The target is an ATP-cone domain-containing protein, and the sequence used may represent only one domain of it. Its binding site is largely helical, with small alanine side chains set among aromatic, polar and charged residues.

Target sequence: MEKHIVKRKGHTEPYDEKKVYASVYAACRNAHALEQESEQIADKVTKHVSEWIVTKDQVTSREIFERVVQTLTPLHKDAAFMYETHRDIA

Starting binder, a nanobody (VHH): ELQLVESGGGLVQAGGSLTVSCAASGFTFSRYLMGWSRQAPGKERELVAYIIDERLPFYEDTVKGRFTISRDNAKNTLYLQMNSLKPEDTAMYYCARLSMFFVGPEYWGQGTQVTVSG

Co-folded model of the target and the binder:
Amino acid sequence: MEKHIVKRKGHTEPYDEKKVYASVYAACRNAHALEQESEQIADKVTKHVSEWIVTKDQVTSREIFERVVQTLTPLHKDAAFMYETHRDIA
Amino acid sequence: ELQLVESGGGLVQAGGSLTVSCAASGFTFSRYLMGWSRQAPGKERELVAYIIDERLPFYEDTVKGRFTISRDNAKNTLYLQMNSLKPEDTAMYYCARLSMFFVGPEYWGQGTQVTVSG
């Protein structure tokens, strides 16, 4: 599996698509989407973000956050809101 | 104020089992991804398991099949059942509230020591 470095507050680490999936799924569930819909949306967003990251030499955690929001918003606006507001960016 | 209090650590023989627990307070527990990180002496802290709601766990490959994460949202409690323990599992285990983004642990408790002999 090809790895890309994700920067956050002075640190780098490998990209882990499972974390994108988990975050989007949780946002969907907190927005009251059903389990099946939440799984489908999380899979679509994760696939899109992972494919986008392959095109990059390096990406920041902020860039990944913005890409998730952009991809999630047309799929489920309330989940995108939950994703955006549930967390402080470190 | 946010608190995460781990308990249940101890000394256990290789091949044995142990469950660690985390009592959470100061936030709406059910709305957050929760997880367990561990830090062995001289190593970086690593996230080994996390769980979205009461039904969807994720595991690092090195613990998959041996560890079971669970949560009881009514009791604000996170659990890690560790089976088939190996000396390599010896570490301080930290309860963590995870970033809603992919970023990882934002907050963690004081930790509970698990020591596997053998």
């Amino acid at each position: 599996m090809e790895k890309h470095i994700v920067k956050r507050k002075g640190h780098t680490e490998p990209y882990d698509e499972k974390k994108v999936y988990a975050s989007v799924y949780a946002a969907c569930r907190n927005a009251h989407a059903l389990e099946q819909e939440s799984e489908q949306i999380a899979d679509k967003v994760t696939k899109h973000v992972s494919e986008w990251i392959v095109t990059k030499d390096q990406v920041t955690s902020r860039e990944i956050f913005e890409r998730v929001v952009q991809t999630l918003t047309p799929l489920h606006k309330d989940a995108a809101f939950m994703y955006e507001t549930h967390r402080d960016i470190a | 104020e946010l608190q995460l209090v781990e308990s249940g650590g101890g000394l256990v023989q290789a091949g044995g089992s142990l469950t660690v627990s985390c009592a959470a307070s100061g936030f709406t527990f059910s709305r957050y991804l929760m997880g367990w990180s561990r830090q062995a002496p001289g190593k970086e802290r690593e996230l080994v398991a996390y769980i979205i709601d009461e039904r969807l766990p994720f595991y690092e490959d090195t613990v998959k099949g041996r560890f079971t994460i669970s949560r009881d949202n009514a009791k604000n409690t996170l659990y890690l059942q560790m089976n088939s323990l190996k000396p390599e599992d010896t570490a301080m285990y930290y309860c963590a509230r995870l970033s809603m983004f992919f970023v990882g642990p934002e907050y963690w408790g004081q930790g509970t020591q698990v020591t596997v002999s053998g």

All structures and binding effects described here were predicted by computation, and none was measured experimentally. Numbering is sequential along each chain and follows no antibody scheme.

In the starting model, the binder's CDR1 and CDR2 loops covered target Ala22 and Ala26, while CDR3 reached target Phe65 and Tyr83. Each round changed the best binder so far, called the parent sequence, and was compared with it. Changes were carried forward only where stated.

## Round 1

Changing Leu33 to Val and Met100 to Glu gave a poorer predicted binder. Both original side chains had touched target Ala26, and the variant could not be placed reliably. A charge on this nonpolar surface may have been costly, but neither change was tested alone.

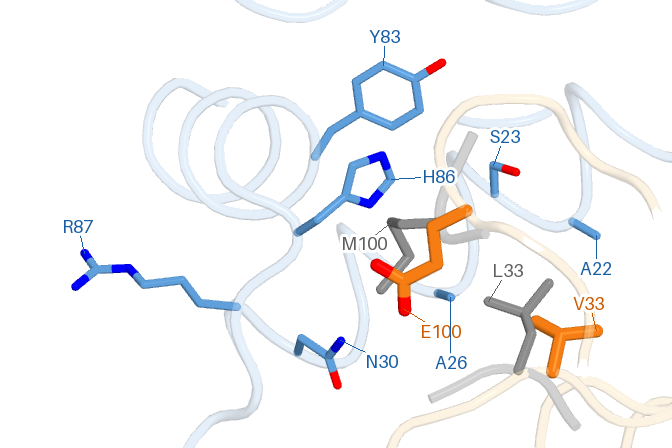
Leu33 to Val and Met100 to Glu, with old side chains in gray, new ones in orange and target residues, including Ala22, Ala26 and His86, in blue. These views use one predicted model apiece and draw its polar contacts as dashes; a bond that most other predictions lack is treated as absent in the text.

## Round 2

Arg55 to Tyr was predicted to be harmful. Arginine had formed a salt bridge with target Glu35, which neutral tyrosine cannot replace. That loss may explain why no dependable binding mode emerged.

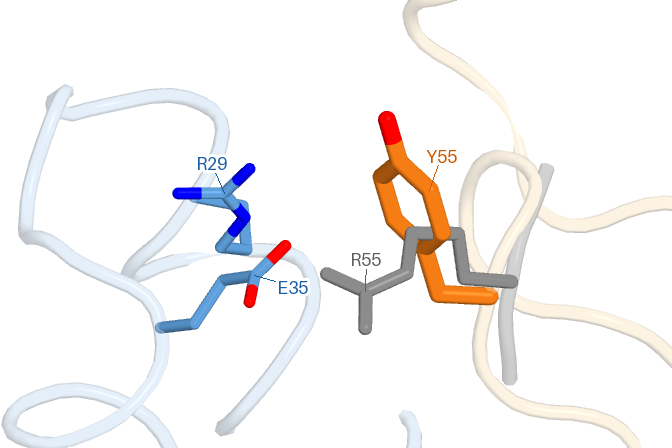
Arg55 to Tyr, with target Arg29 and Glu35.

## Round 3

Leu33 to Ile ranked better and entered the parent sequence. Leucine had contacted target Ala22 and Ala26, whereas isoleucine rested on Ala26. Its different branching may have suited the helix surface, although the contacts alone did not explain the gain.

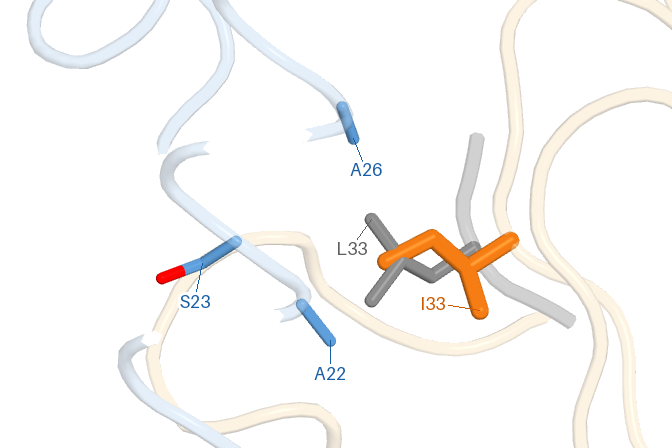
Leu33 to Ile, with target Ala22, Ser23 and Ala26.

## Round 4

Together, Phe58 to Arg and Ser99 to Arg ranked worse. Phe58 had lain against target Lys18, Tyr21 and Ala22, while Ser99 had no steady partner. The variant's placement was uncertain, possibly because a positive charge replaced an aromatic ring beside a target lysine.

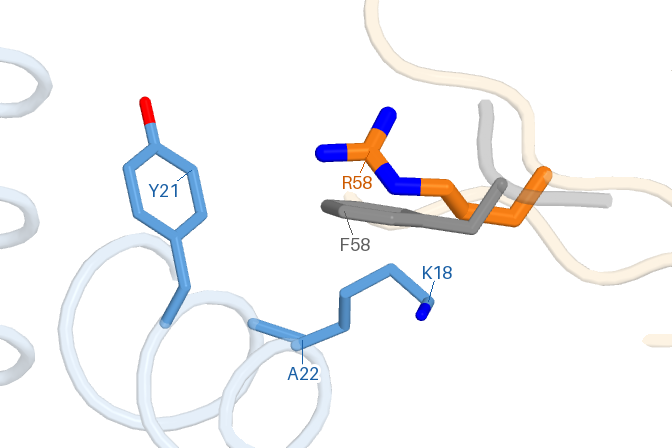
Phe58 to Arg, with target Lys18, Tyr21 and Ala22.

## Round 5

Ile52 to Val with Phe101 to Ala produced a far better predicted binder, which became the parent sequence. Val52 retained the contacts with target Ala22, Tyr25 and Ala26. Phe101 had touched target Ser61, Phe65 and Arg87; Ala101 met Phe65 and Tyr83 and formed a backbone hydrogen bond to the latter. Smaller side chains may have allowed a closer fit, but their contributions were not separated.

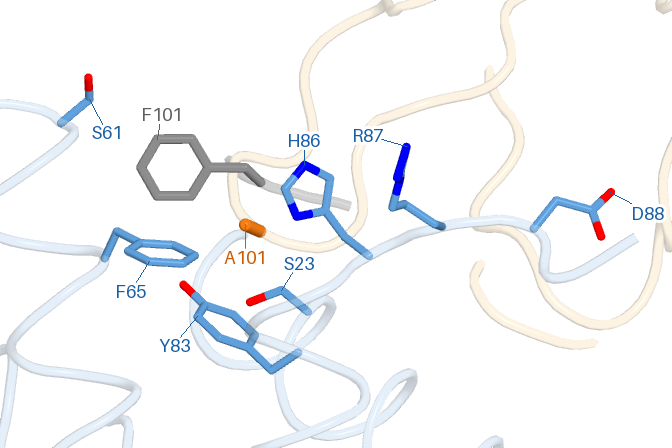
Phe101 to Ala, with target Ser61, Phe65, Tyr83 and Arg87.

## Round 6

The combination of Tyr50 to Phe and Phe102 to Ile ranked worse. Phe50 packed against target Lys18, Lys19 and Ala22, which tyrosine had only grazed. Residue 102 moved from target Ser61 and Phe65 to Val20 and Ile64, and binder Ala101 lost its packing against target Tyr83, suggesting a less favorable seating of CDR3.

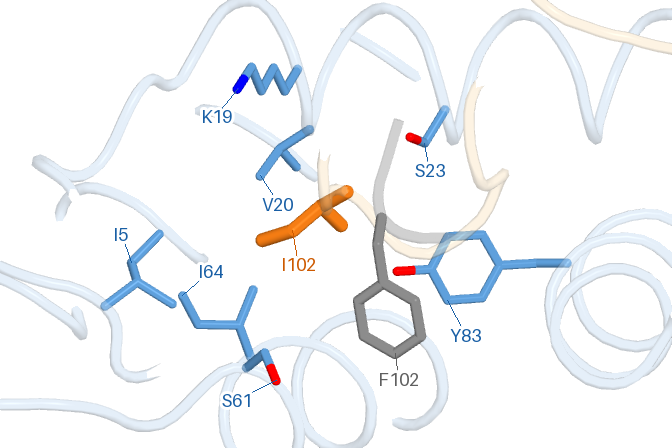
Phe102 to Ile, with target Val20, Ser61 and Ile64.

## Round 7

Thr28 to Tyr with Ala101 to Asn was predicted to be harmless but offered no gain. Residue 28 had little contact in either form. Asn101 stayed against target Phe65 and Tyr83 without the backbone hydrogen bond, a loss perhaps offset by a new one between binder Met100 and target Ser23.

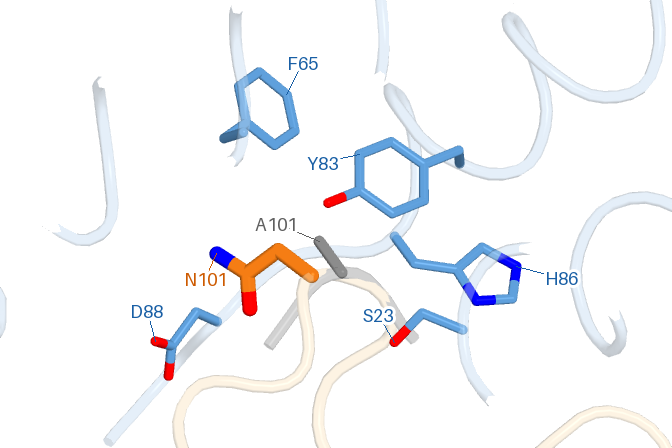
Ala101 to Asn, with target Ser23, Phe65 and Tyr83.

## Round 8

Val52 to Thr ranked far worse. Valine had covered target Ala22, Tyr25 and Ala26, and no reliable complex was obtained with threonine. The two are similar in shape, so the likely cost was burying a hydroxyl in place of a methyl group.

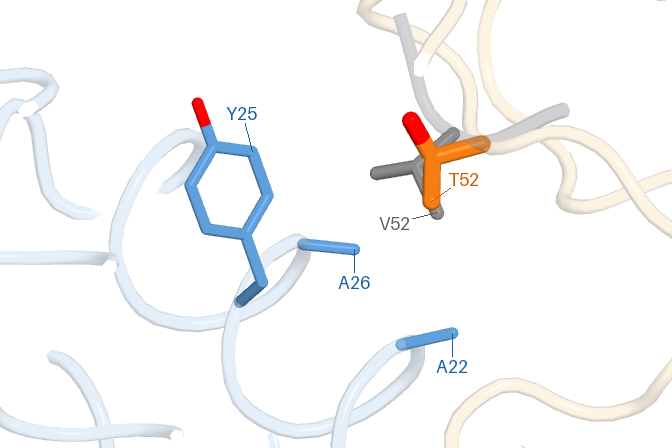
Val52 to Thr, with target Ala22, Tyr25 and Ala26.

## Round 9

Met100 to Phe and Ala101 to Gly together left the ranking about the same. Phe100 added target Met82 and Tyr83 to methionine's contacts, while Gly101 gave up side-chain packing but made backbone hydrogen bonds to target Ser23 and Tyr83. Binder Phe102 left target Ser61 and Phe65 for Lys19, so gains and losses may have cancelled.

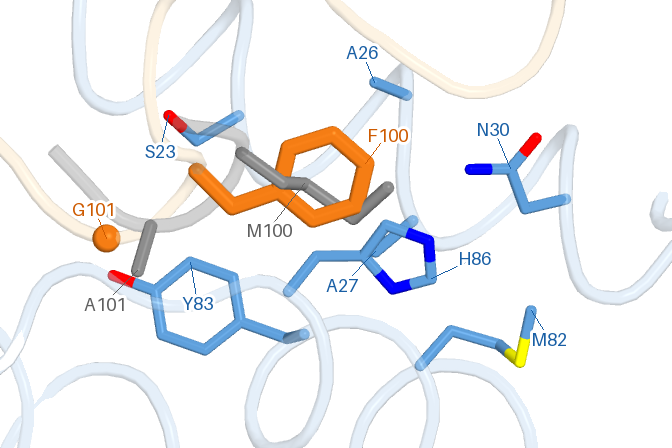
Met100 to Phe and Ala101 to Gly, with target Ser23, Ala26, Met82 and Tyr83.

## Round 10

Arg55 to Lys with Val103 to Leu was predicted to be helpful, and both were carried forward. Lys55 preserved the salt bridge to target Glu35, and residue 103 kept target Lys19 but lost Ser23. New contacts elsewhere, including binder Phe58 with target Tyr21 and binder Met100 with target Tyr83, may have contributed.

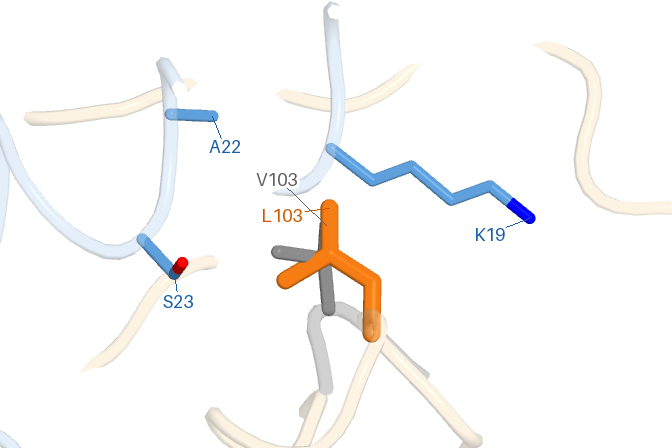
Val103 to Leu, with target Lys19, Ala22 and Ser23.

## Round 11

Leu103 to Val, a reversal, and Gly104 to Glu gave a better predicted binder and the next parent sequence. Residue 103 still touched target Lys19. Glycine had no steady partner, and Glu104 lay near the like-charged target Glu13, so local contacts did not explain the gain. Elsewhere, binder Ala101 acquired a backbone hydrogen bond to target Ser23.

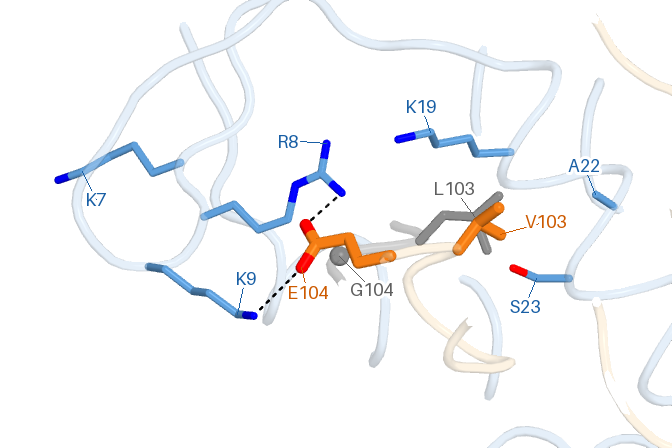
Leu103 to Val and Gly104 to Glu, with target Lys7, Arg8, Lys9 and Lys19.

## Round 12

With Ile33 to Arg and Glu104 to Arg, the design ranked far worse. Ile33 had sat on target Ala26 and Glu104 near target Glu13, but the variant had no well-defined position. A long, charged side chain over the alanine plausibly outweighed any relief of repulsion at 104.

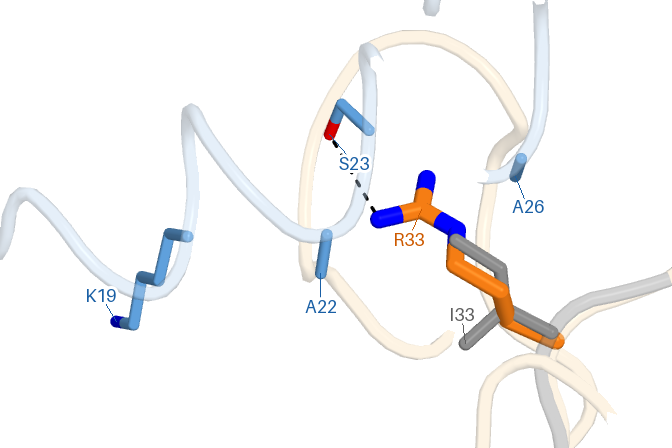
Ile33 to Arg, with target Lys19, Ala22 and Ala26.

## Round 13

Ala101 to Leu was predicted to be harmful. Leucine still touched target Phe65 and Tyr83, but the backbone hydrogen bond to target Ser23 disappeared. Binder Met100 and Phe102 also lost packing, suggesting that the added bulk displaced the loop.

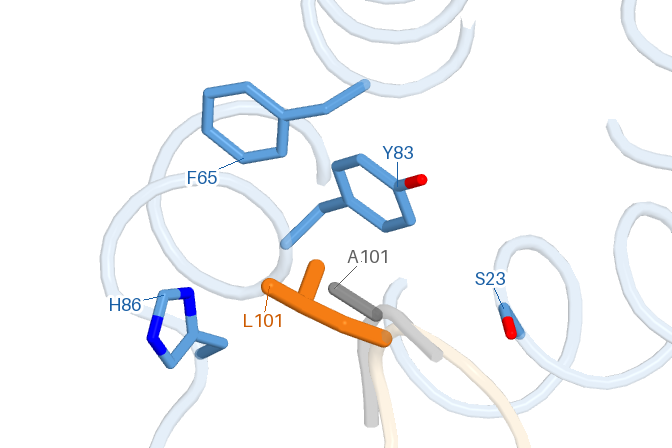
Ala101 to Leu, with target Ser23, Phe65 and Tyr83.

## Round 14

Val52 to Asp with Phe102 to Tyr made a far poorer predicted binder. Val52 had faced target Ala22, Tyr25 and Ala26, and Phe102 had touched target Ser61 and Phe65; the new arrangement could not be modelled with confidence. Burying a charge at 52 was a likely cause, consistent with round 8, though it was not isolated.

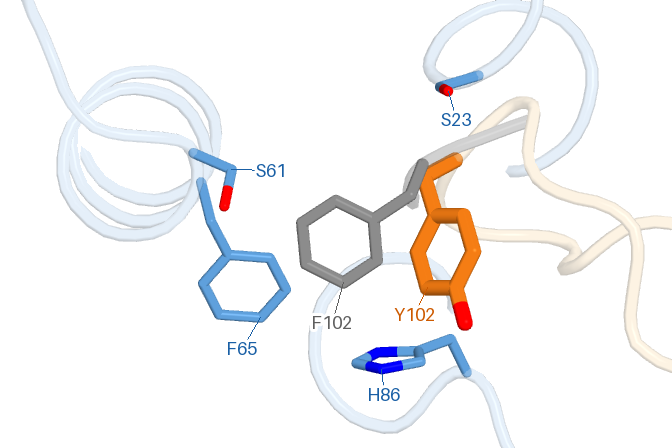
Phe102 to Tyr, with the variant laid onto the earlier design's pose beside target Ser61 and Phe65.

## Round 15

Asp53 to Ser combined with Met100 to Phe ranked worse. Aspartate's salt bridge to target Arg29 was lost, and serine only brushed target Tyr25. Phe100 kept most of methionine's packing, but binder residues 100 and 101 both lost backbone hydrogen bonds to target Ser23. Either change could have been responsible.

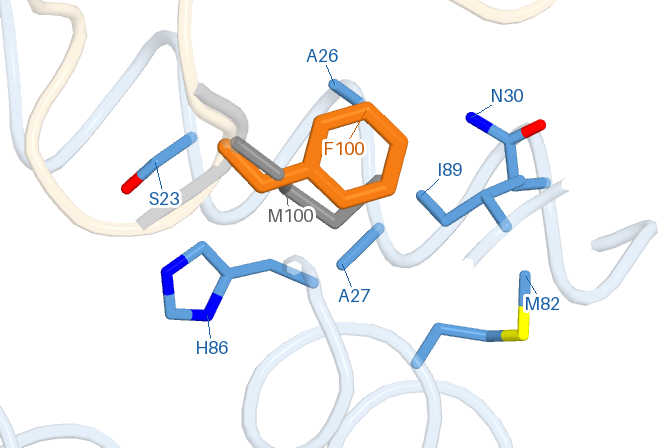
Met100 to Phe, with target Ser23, Ala26, Asn30 and His86.

## Round 16

A variant with Ala101 to Tyr and Phe102 to Tyr ranked about level with the parent sequence. Tyr101 kept target Phe65 and traded Ser23 and Tyr83 for Arg8 and Arg62. Tyr102 left target Ser61 and Phe65, hydrogen-bonding instead to target Glu13 and the backbone of Pro14 and Asp16. CDR3 appeared to have adopted a different but comparable arrangement.

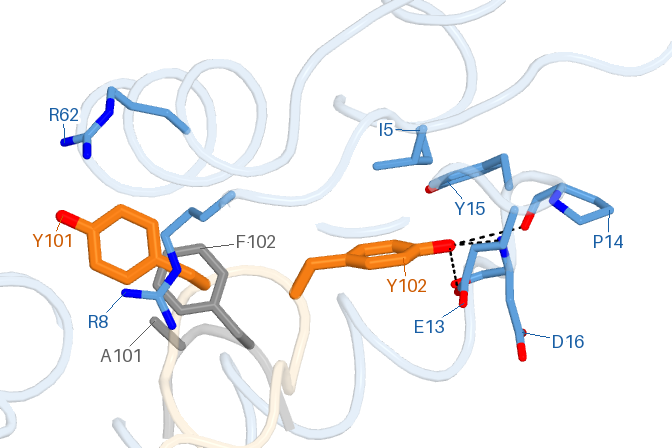
Ala101 to Tyr and Phe102 to Tyr, with target Arg8, Glu13, Pro14, Asp16 and Arg62.

## Round 17

Changing Tyr50 to Met and Leu56 to Lys yielded a poorer predicted binder. Met50 added target Lys18 and Lys19 to tyrosine's contact with Ala22. Lys56 kept target Tyr25 and lost Tyr21, but formed a salt bridge with target Glu39. The added contacts apparently did not make up for the original packing.

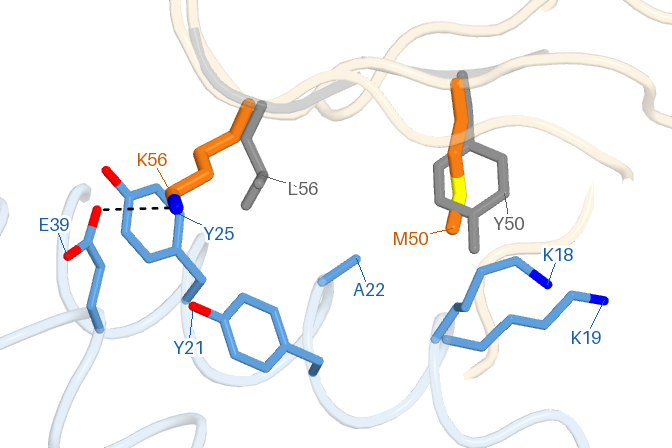
Tyr50 to Met and Leu56 to Lys, with target Tyr21, Ala22, Tyr25 and Glu39.

## Round 18

Ala101 to Tyr, made alone, ranked worse. Tyrosine kept target Phe65 and hydrogen-bonded to the backbone of target Ser61, but lost alanine's contacts with Ser23 and Tyr83. Comparison with round 16 suggested that binder Tyr102 had compensated there.

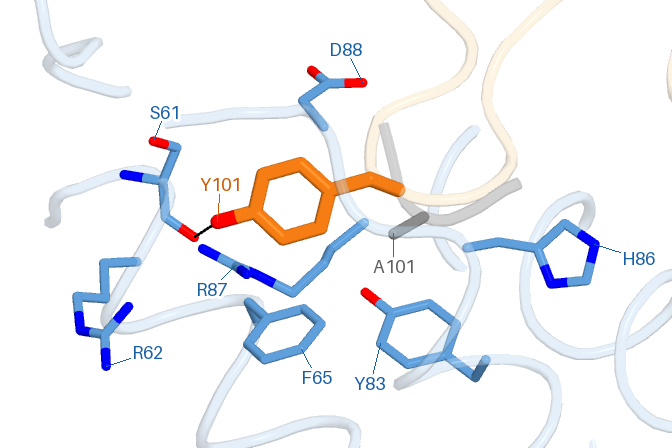
Ala101 to Tyr, with target Ser61, Phe65 and Tyr83.

## Round 19

Tyr32 to Glu was predicted to be harmless, and the parent sequence stayed as it was. Tyrosine had only skimmed target Asp88, whereas glutamate hydrogen-bonded to target His86. The cost of removing water from a carboxylate may have offset that bond.

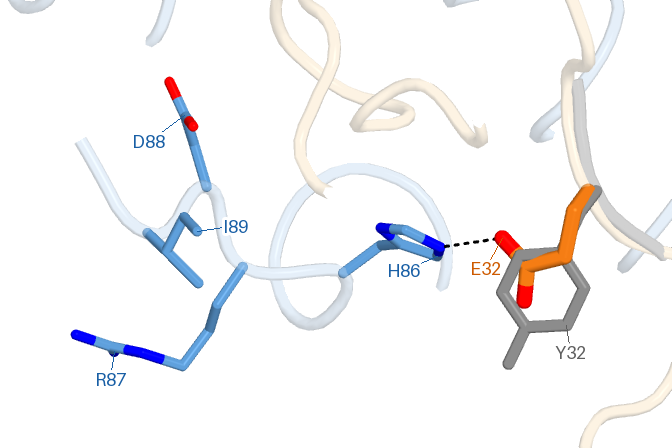
Tyr32 to Glu, with target His86, Arg87 and Asp88.

## Final design

The best design came from round 11 and was a far better predicted binder than the start. It carried Leu33 to Ile, Ile52 to Val, Arg55 to Lys, Phe101 to Ala and Gly104 to Glu, and its interface was modelled with confidence.

Final sequence: ELQLVESGGGLVQAGGSLTVSCAASGFTFSRYIMGWSRQAPGKERELVAYIVDEKLPFYEDTVKGRFTISRDNAKNTLYLQMNSLKPEDTAMYYCARLSMAFVEPEYWGQGTQVTVSG

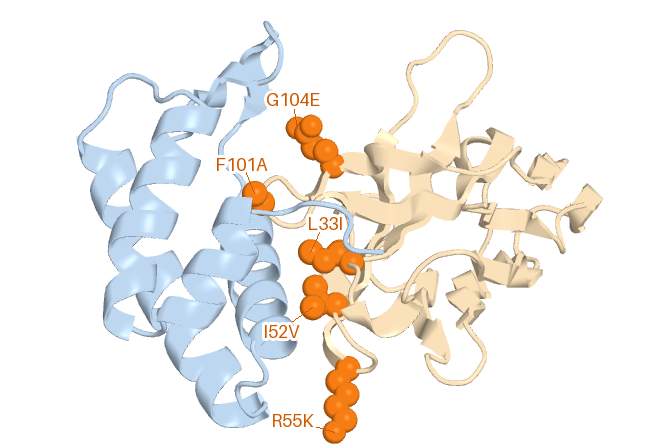
The final complex, with the target in pale blue, the binder in pale orange and side chains that differ from the start as orange spheres.

## What the predictions favored

The predictions favored nonpolar cover for the target helix bearing Tyr21, Ala22, Tyr25 and Ala26. Binder Ile33 and Val52 supplied compact, branched side chains, flanked by Tyr50, Leu56 and Phe58. Beside this patch, the preferred designs paired binder Asp53 with target Arg29 and a positive residue at 55 with target Glu35.

In CDR3, they favored a hydrophobic residue at 100, a small one at 101 and an aromatic one at 102, with backbone hydrogen bonding to target Ser23 or Tyr83. The features to avoid were polarity at binder position 52, loss of the positive charge at 55, and bulk at 101 without a compensating neighbor. Charges at 33, 56, 58 or 100 also accompanied worse rankings, although each was tested only alongside another change.